Student: How does a nanobody hold a surface where acidic side chains sit beside aromatic rings, so that both charge and shape need matching? The target is a HicB-like antitoxin from Candidatus Curtissbacteria.

Target sequence: MKFVSDQYTFRVIFESDEGGYHAYVPVLVGCHTWGKTLEEVRENIREAIKSHVGSLIKDGQKVPAEIGFEGLEIFSANELQSPRA

Starting nanobody: EVQLVESGGGLVQAGGSLRLSCAASGSTSSVLVTGWYRQAPGKQRVVVASIFSTGRTLYSNSVKGRFTISRDNAKNTVYLQMNSLKPEDTAVYYCWLETRSGDAYWGQGTQVTVSS

This is the structural model for those sequences.
Amino acid sequence: MKFVSDQYTFRVIFESDEGGYHAYVPVLVGCHTWGKTLEEVRENIREAIKSHVGSLIKDGQKVPAEIGFEGLEIFSANELQSPRA
Amino acid sequence: EVQLVESGGGLVQAGGSLRLSCAASGSTSSVLVTGWYRQAPGKQRVVVASIFSTGRTLYSNSVKGRFTISRDNAKNTVYLQMNSLKPEDTAVYYCWLETRSGDAYWGQGTQVTVSS
Repeated sequence: MKFVSDQYTFRVIFESDEGGYHAYVPVLVGCHTWGKTLEEVRENIREAIKSHVGSLIKDGQKVPAEIGFEGLEIFSANELQSPRA
Repeated sequence: EVQLVESGGGLVQAGGSLRLSCAASGSTSSVLVTGWYRQAPGKQRVVVASIFSTGRTLYSNSVKGRFTISRDNAKNTVYLQMNSLKPEDTAVYYCWLETRSGDAYWGQGTQVTVSS
């Protein structure tokens, strides 16, 4: 077993795709899924991550670790416009 | 059912370039992702690059900056442009395709040999 921590974080990217969503994990290339709803895709990508990591461990490979985190900053169009004179 | 046919492999000197092609035929309406794996002698088949139906591309760290995956939807063909080739890129390169339902298809493989 090649775990070096009791917690692992993986970034997951979700994109709209033909009436649903797909998700992929940038540091686990080949780890992806598709589903009709975000809830389904979140559940499916968790299973895909477990399978992918399980294969890495079985093959004697290190499990990649994310460094840092990402956030989204949301602005209204009004916040981005100059005040009217 | 989907059929995949690779072409473009061969022998090349280190520092050279090759372009692989993967033509898909059959029922391709539900393709999620297409891409390339490679298998060096005595090694496991590993991912090289992928392109999603949305156009999103991903690369393994070992090829990032040297290889470019692209797609021509009119021809149902995916390409892998391989530049700055190294002897460690020597492998059989397999095209693969996965549908949104999770069905996976593989090509026959094309040999790439990079001499020093």

Tutor: Numbering runs sequentially along each chain, not by an antibody scheme. The structures and outcomes here are all computed, and none has been measured. The site spans target strands bearing Glu15, His22, Tyr24, His32 and Trp34, loops bearing Asp17, Glu18 and Val29, and a helix bearing Asp59. Each step is compared with the template, the best design so far.

Student: What does p.Arg56Ser/p.Arg100Tyr do to the binder?

Tutor: It is expected to reduce affinity sharply. Arg56 in CDR2 forms a salt bridge with target Glu15 and both hydrogen-bonds to and lies against Tyr24. Arg100 in CDR3 pairs with target Asp17 and touches Glu18 and Trp34. The variant has no reliable pose, plausibly because two charges facing acids disappear.

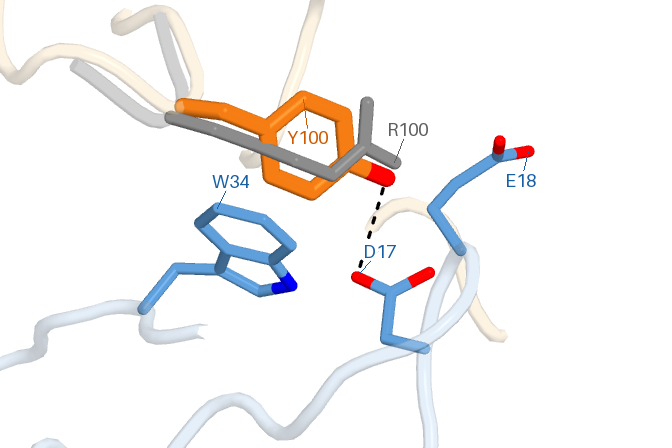
Binder p.Arg100Tyr near target Asp17, Glu18 and Trp34, with the old side chain gray, the new one orange and target residues blue. Dashes in these pictures mark polar contacts in a single prediction; only those that persist from model to model count as bonds in the text.

Student: And p.Leu32Gln/p.Phe52Pro/p.Arg56Asn/p.Glu98Leu?

Tutor: Predicted binding is greatly reduced, with no dependable placement. In the template, CDR1's Leu32 touches target His22 and Trp34, Phe52 meets target His22, Tyr24 and His32, and Glu98 hydrogen-bonds to that same His32. With Arg56 also gone, no single loss can be blamed.

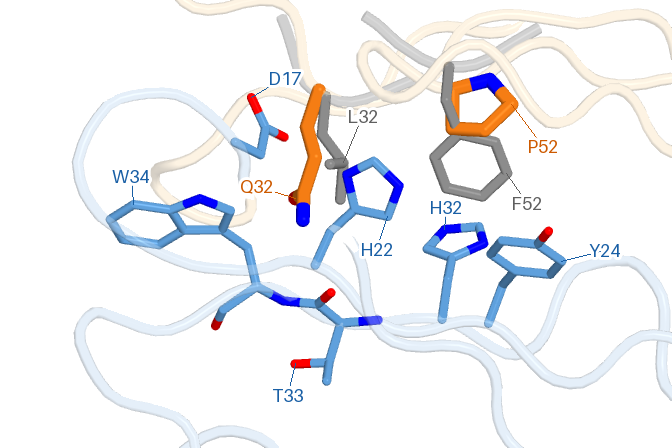
Binder p.Leu32Gln/p.Phe52Pro overlaid on the template pose, near target His22, Tyr24, His32 and Trp34.

Student: What about p.Ser29His/p.Arg100Val?

Tutor: It is far less likely to bind, by the model, and its position is uncertain. Binder Ser29 has no steady contact, so suspicion falls on valine, which cannot pair with target Asp17.

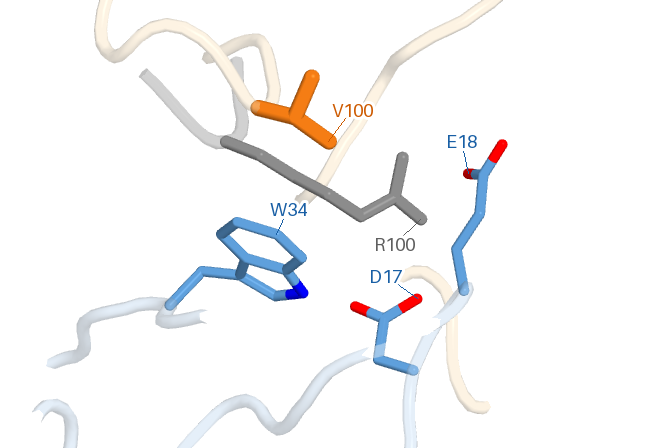
Binder p.Arg100Val overlaid on the template pose, near target Asp17, Glu18 and Trp34.

Student: How does p.Phe52Tyr/p.Ser53Gly/p.Leu58Val/p.Arg100Tyr fare?

Tutor: It is predicted to diminish binding severely, leaving no trustworthy pose. Besides altering Phe52 and Arg100, it removes the hydroxyl through which Ser53 bonds to target Asp17 and shortens Leu58, which rests against target Tyr24 and Val29.

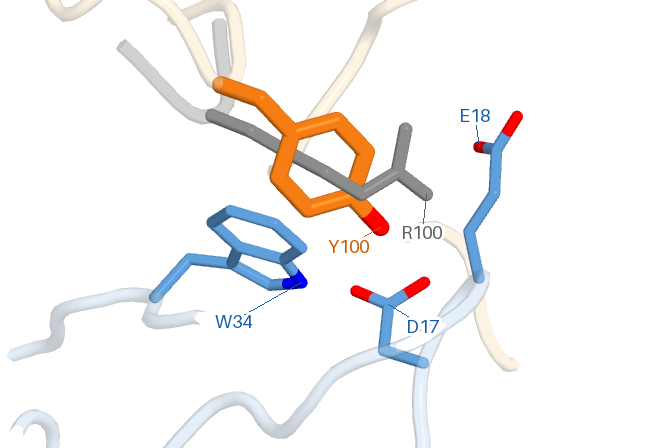
Binder p.Arg100Tyr overlaid on the template pose, beside target Asp17, Glu18 and Trp34.

Student: And p.Phe52Tyr/p.Arg100Gly?

Tutor: Predicted binding drops steeply, and the complex is unresolved. Tyrosine's hydroxyl may crowd the target rings around Phe52, but glycine's removal of the Arg100 side chain could suffice.

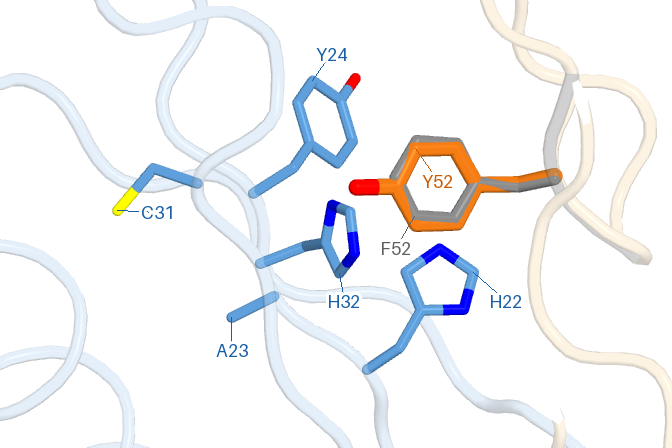
Binder p.Phe52Tyr overlaid on the template pose, near target His22, Tyr24 and His32.

Student: What follows from p.Ser29Thr/p.Val33Ser/p.Ser53Asn/p.Arg56Phe?

Tutor: Affinity is expected to fall a long way, with no credible docking. Serine offers less nonpolar surface than Val33 presents to target His32. Phenylalanine at 56 might still meet target Tyr24, but cannot balance Glu15's charge.

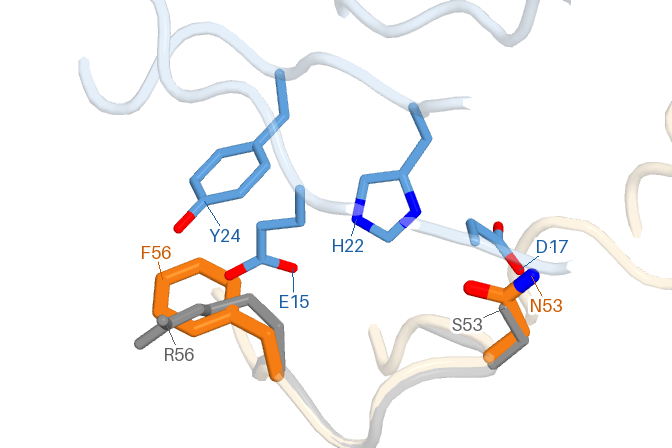
Binder p.Ser53Asn/p.Arg56Phe overlaid on the template pose, near target Glu15, Asp17, His22 and Tyr24.

Student: What about p.Phe52Leu/p.Thr54Ser?

Tutor: Predicted binding is reduced. Leu52 keeps only Tyr24 of phenylalanine's three target rings. Thr54 hydrogen-bonds to target Glu15 and leans on His22, whereas serine just grazes them. Binder Glu98 also loses its hydrogen bond, although Leu32 gains target Thr33. The smaller side chains seem to underfill the site.

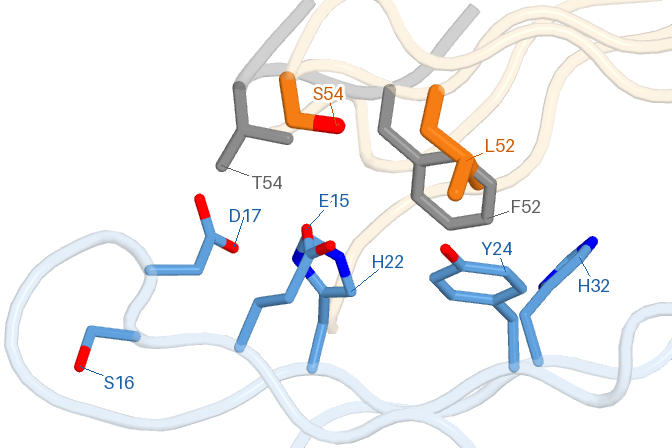
Binder p.Phe52Leu/p.Thr54Ser near target Glu15, His22, Tyr24 and His32.

Student: And p.Thr54Glu/p.Leu58Val?

Tutor: This is much less likely to bind, by the model, and finds no convincing orientation. Glutamate brings negative charge near target Glu15, probably causing repulsion, while valine may fall short of target Tyr24 and Val29.

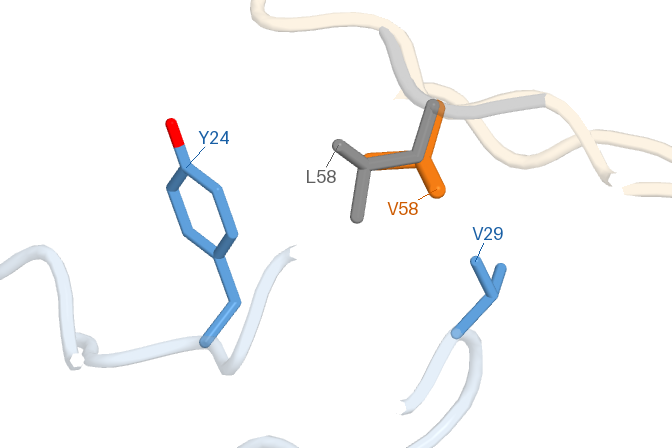
Binder p.Leu58Val overlaid on the template pose, near target Tyr24 and Val29.

Student: What does p.Thr57Ala/p.Arg100Lys do?

Tutor: It is expected to enhance affinity, and becomes the template. Lysine keeps the salt bridge to target Asp17 and the Trp34 contact, suggesting that either basic residue suits this spot. Position 57 has no steady contact before or after, and binder Ser53 and Thr54 lose their hydrogen bonds, so the contacts don't explain the gain.

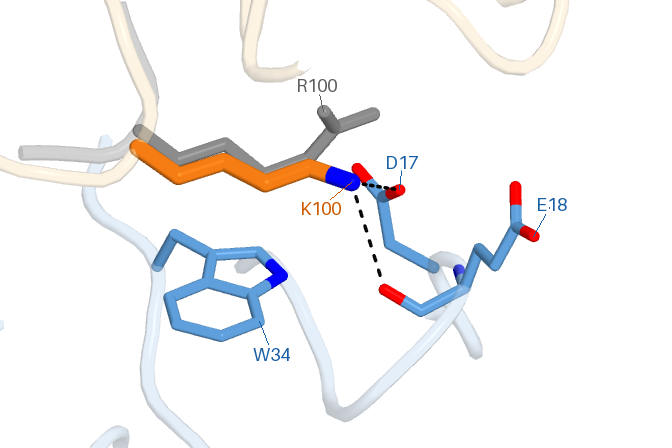
Binder p.Arg100Lys near target Asp17, Glu18 and Trp34.

Student: From there, p.Phe52His/p.Arg56Phe/p.Tyr59Ile/p.Trp96Thr?

Tutor: Predicted binding is heavily reduced, without a reliable pose. Binder Tyr59 only brushes target Val29, but Trp96 and Phe52 both lie against target His32. A small threonine and a more polar ring probably cover it poorly, and Arg56's charge goes too.

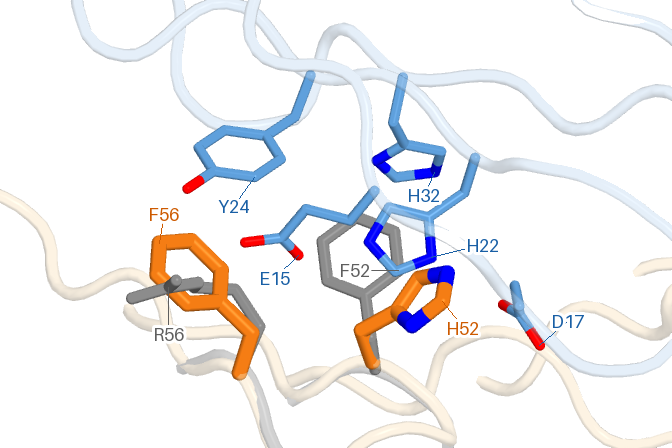
Binder p.Phe52His/p.Arg56Phe overlaid on the template pose, near target Glu15, His22, Tyr24 and His32.

Student: And p.Phe52Leu/p.Ser53Leu/p.Arg56Lys/p.Tyr59Leu?

Tutor: It is predicted to diminish binding greatly, and the arrangement is uncertain. Lysine retains charge but lacks the flat guanidinium with which Arg56 may engage target Glu15 and Tyr24 together. Leu52 already features in a predicted decline, however, so lysine's share is unclear.

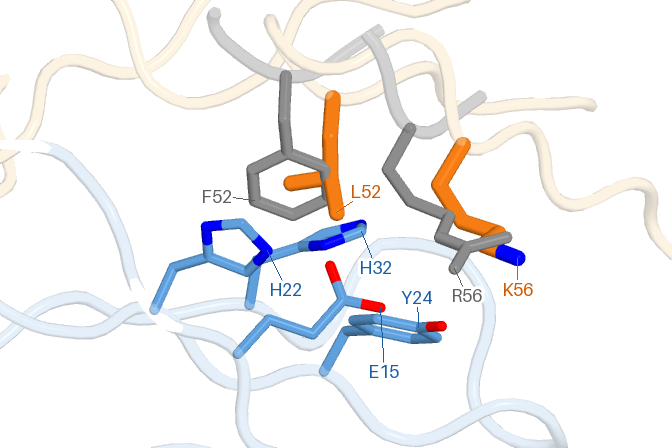
Binder p.Phe52Leu/p.Arg56Lys near target Glu15, His22, Tyr24 and His32.

Student: How about p.Phe52Gln/p.Thr54Gln/p.Arg56Tyr/p.Tyr59Ile?

Tutor: The model makes binding far less likely and settles on no pose. CDR2 gives up Phe52's ring and Arg56's charge, while a longer glutamine displaces the compact Thr54, which now sits against target Asp17 and His22.

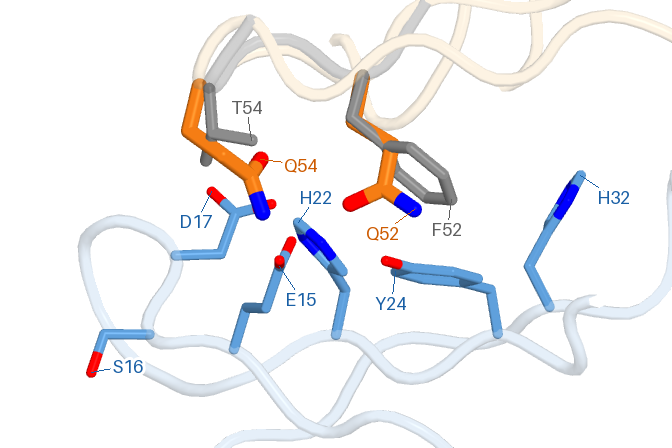
Binder p.Phe52Gln/p.Thr54Gln overlaid on the template pose, near target Asp17, His22, Tyr24 and His32.

Student: And p.Thr54Ser/p.Leu58Phe?

Tutor: A large loss of affinity is expected, with no secure placement. Serine drops threonine's methyl group near target His22, and phenylalanine may be too bulky where Leu58 meets target Tyr24.

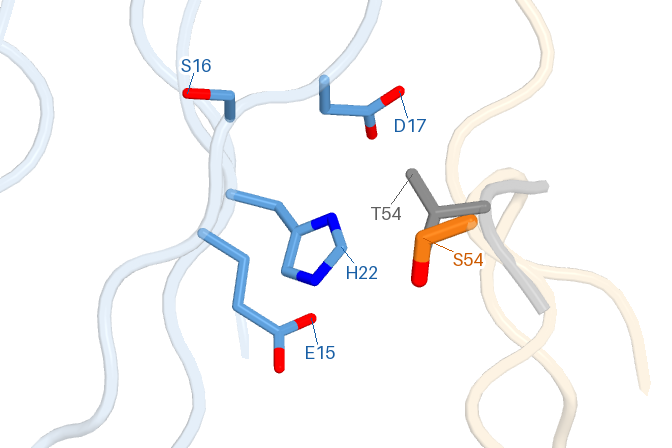
Binder p.Thr54Ser near target Glu15, Asp17 and His22.

Student: What about p.Val33Ile/p.Asp103Glu?

Tutor: Predicted binding is improved, and both replacements enter the template. Isoleucine touches target His32 as valine does, perhaps more snugly with its extra carbon. Neither acid at binder position 103 makes steady contact, but the two effects aren't separated.

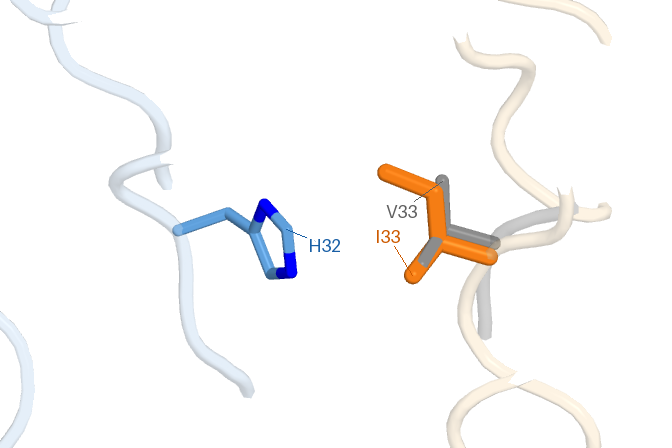
Binder p.Val33Ile beside target His32.

Student: And p.Ile33Val/p.Ala57Ile/p.Thr99Ser/p.Lys100Arg?

Tutor: That is expected to reduce affinity. Valine still meets target His32, and positions 57 and 99 stay clear. Arginine keeps target Asp17 and Trp34 and touches Glu18, but lacks lysine's hydrogen bond to the Glu18 backbone. That loss may matter, as may the smaller valine. Binder Leu32 regains target His22 and Ser53 its bond to Asp17, so added contacts don't guarantee a better prediction.

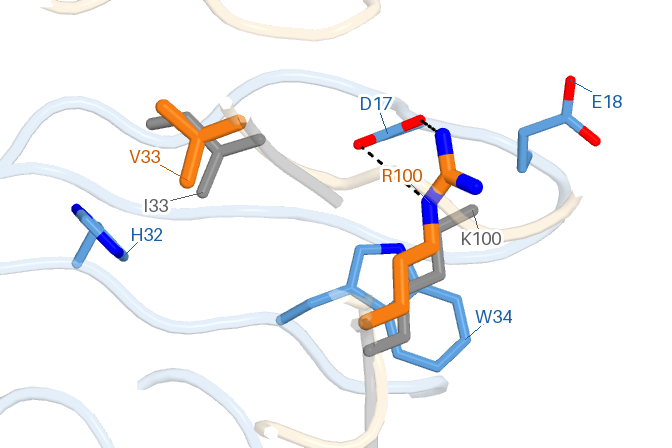
Binder p.Ile33Val/p.Lys100Arg near target Asp17, Glu18, His32 and Trp34.

Student: What does p.Leu32Tyr/p.Leu58Phe give?

Tutor: It is predicted to diminish binding drastically. Binder Tyr32 reaches target His22, His32, Thr33 and Trp34, where leucine touches only Trp34. Phe58 adds target Pro26 and Val29 to Tyr24. Yet the pose shifts and Lys100 loses its salt bridge, so the added bulk may push the binder out of place.

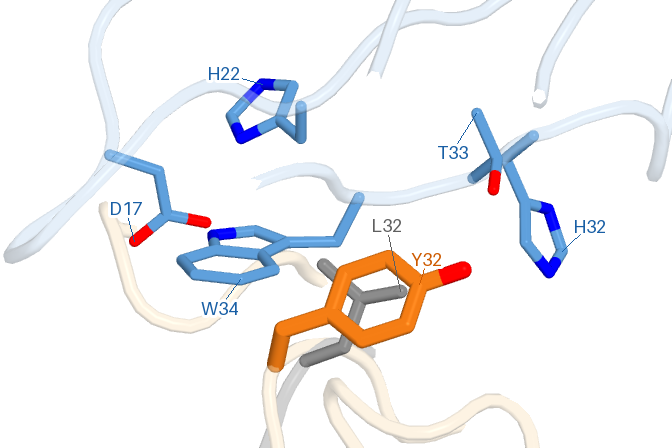
Binder p.Leu32Tyr near target His22, His32, Thr33 and Trp34.

Student: And p.Arg56Ile/p.Glu98Asp?

Tutor: Predicted binding is much reduced, and no pose is trustworthy. Isoleucine can neither pair with target Glu15 nor hydrogen-bond to Tyr24, and aspartate may be too short to reach target His32.

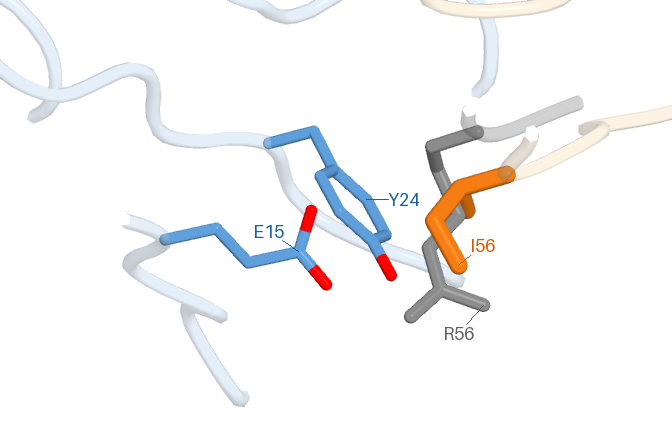
Binder p.Arg56Ile overlaid on the template pose, near target Glu15 and Tyr24.

Student: What about p.Ser30Gly/p.Leu32Tyr/p.Ser53Phe/p.Ala104Lys?

Tutor: It is predicted to boost binding, and becomes the template. Binder Tyr32 spreads across target His22, Thr33 and Trp34, while the other three new residues make no steady contact. Framework Val47 gains target Gly30. The broader ring plausibly helps, though it isn't isolated. Lys100 again loses its salt bridge, so that loss alone seems not to explain the earlier Tyr32 result, and Phe58 becomes the likelier cause.

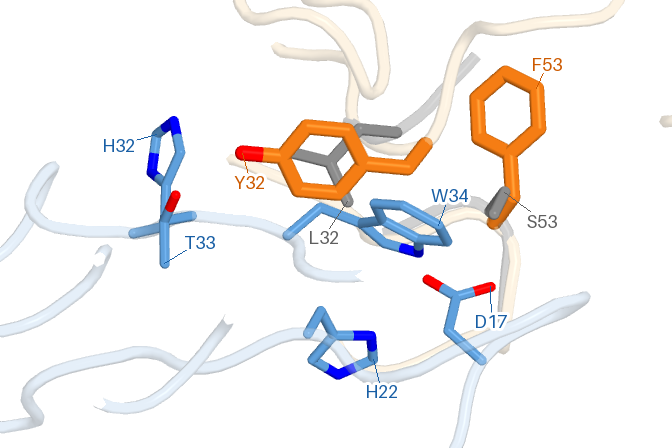
Binder p.Leu32Tyr/p.Ser53Phe near target Asp17, His22, Thr33 and Trp34.

Student: Which design comes out best overall?

Tutor: That one, with a confidently modelled interface and predicted binding far better than at the start. It carries p.Ser30Gly/p.Leu32Tyr/p.Val33Ile/p.Ser53Phe/p.Thr57Ala/p.Arg100Lys/p.Asp103Glu/p.Ala104Lys.

Final nanobody: EVQLVESGGGLVQAGGSLRLSCAASGSTSGVYITGWYRQAPGKQRVVVASIFFTGRALYSNSVKGRFTISRDNAKNTVYLQMNSLKPEDTAVYYCWLETKSGEKYWGQGTQVTVSS

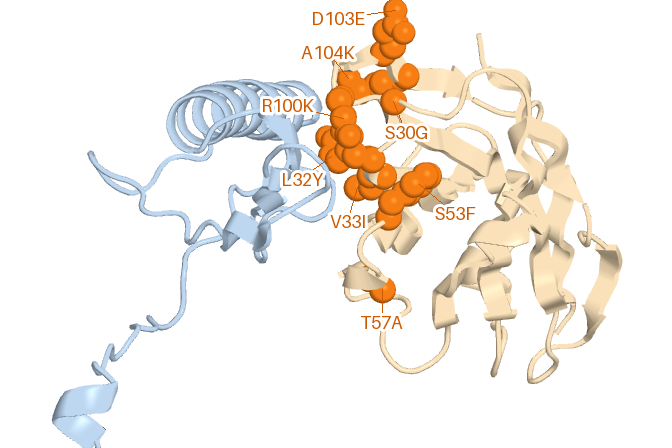
The whole final complex, with the target pale blue, the binder pale orange and side chains that differ from the start as orange spheres.

Student: So what does this target want from a binder?

Tutor: The predictions favor broad nonpolar contact with its rings. Binder Phe52 spans target His22, Tyr24 and His32, and Tyr32 covers His22, Thr33 and Trp34. Binder Ile33 and Trp96 flank target His32, to which Glu98 hydrogen-bonds.

Near the acids, they favor Arg56, pairing with target Glu15 while lying against Tyr24, and a basic residue at 100. The best design uses lysine there, bonded to the target's Glu18 backbone and touching Trp34. Moderate size suits binder Thr54 beside target His22 and Leu58 beside Tyr24. The framework contributes too, with Val47 against target Val29 and Gly30, and Gln44 hydrogen-bonded to Asp59.

They disfavor replacing Phe52 or Arg56, a neutral residue at 100, an acid at 54, and either valine or phenylalanine at 58. Since every step combines replacements, each of these preferences is an inference.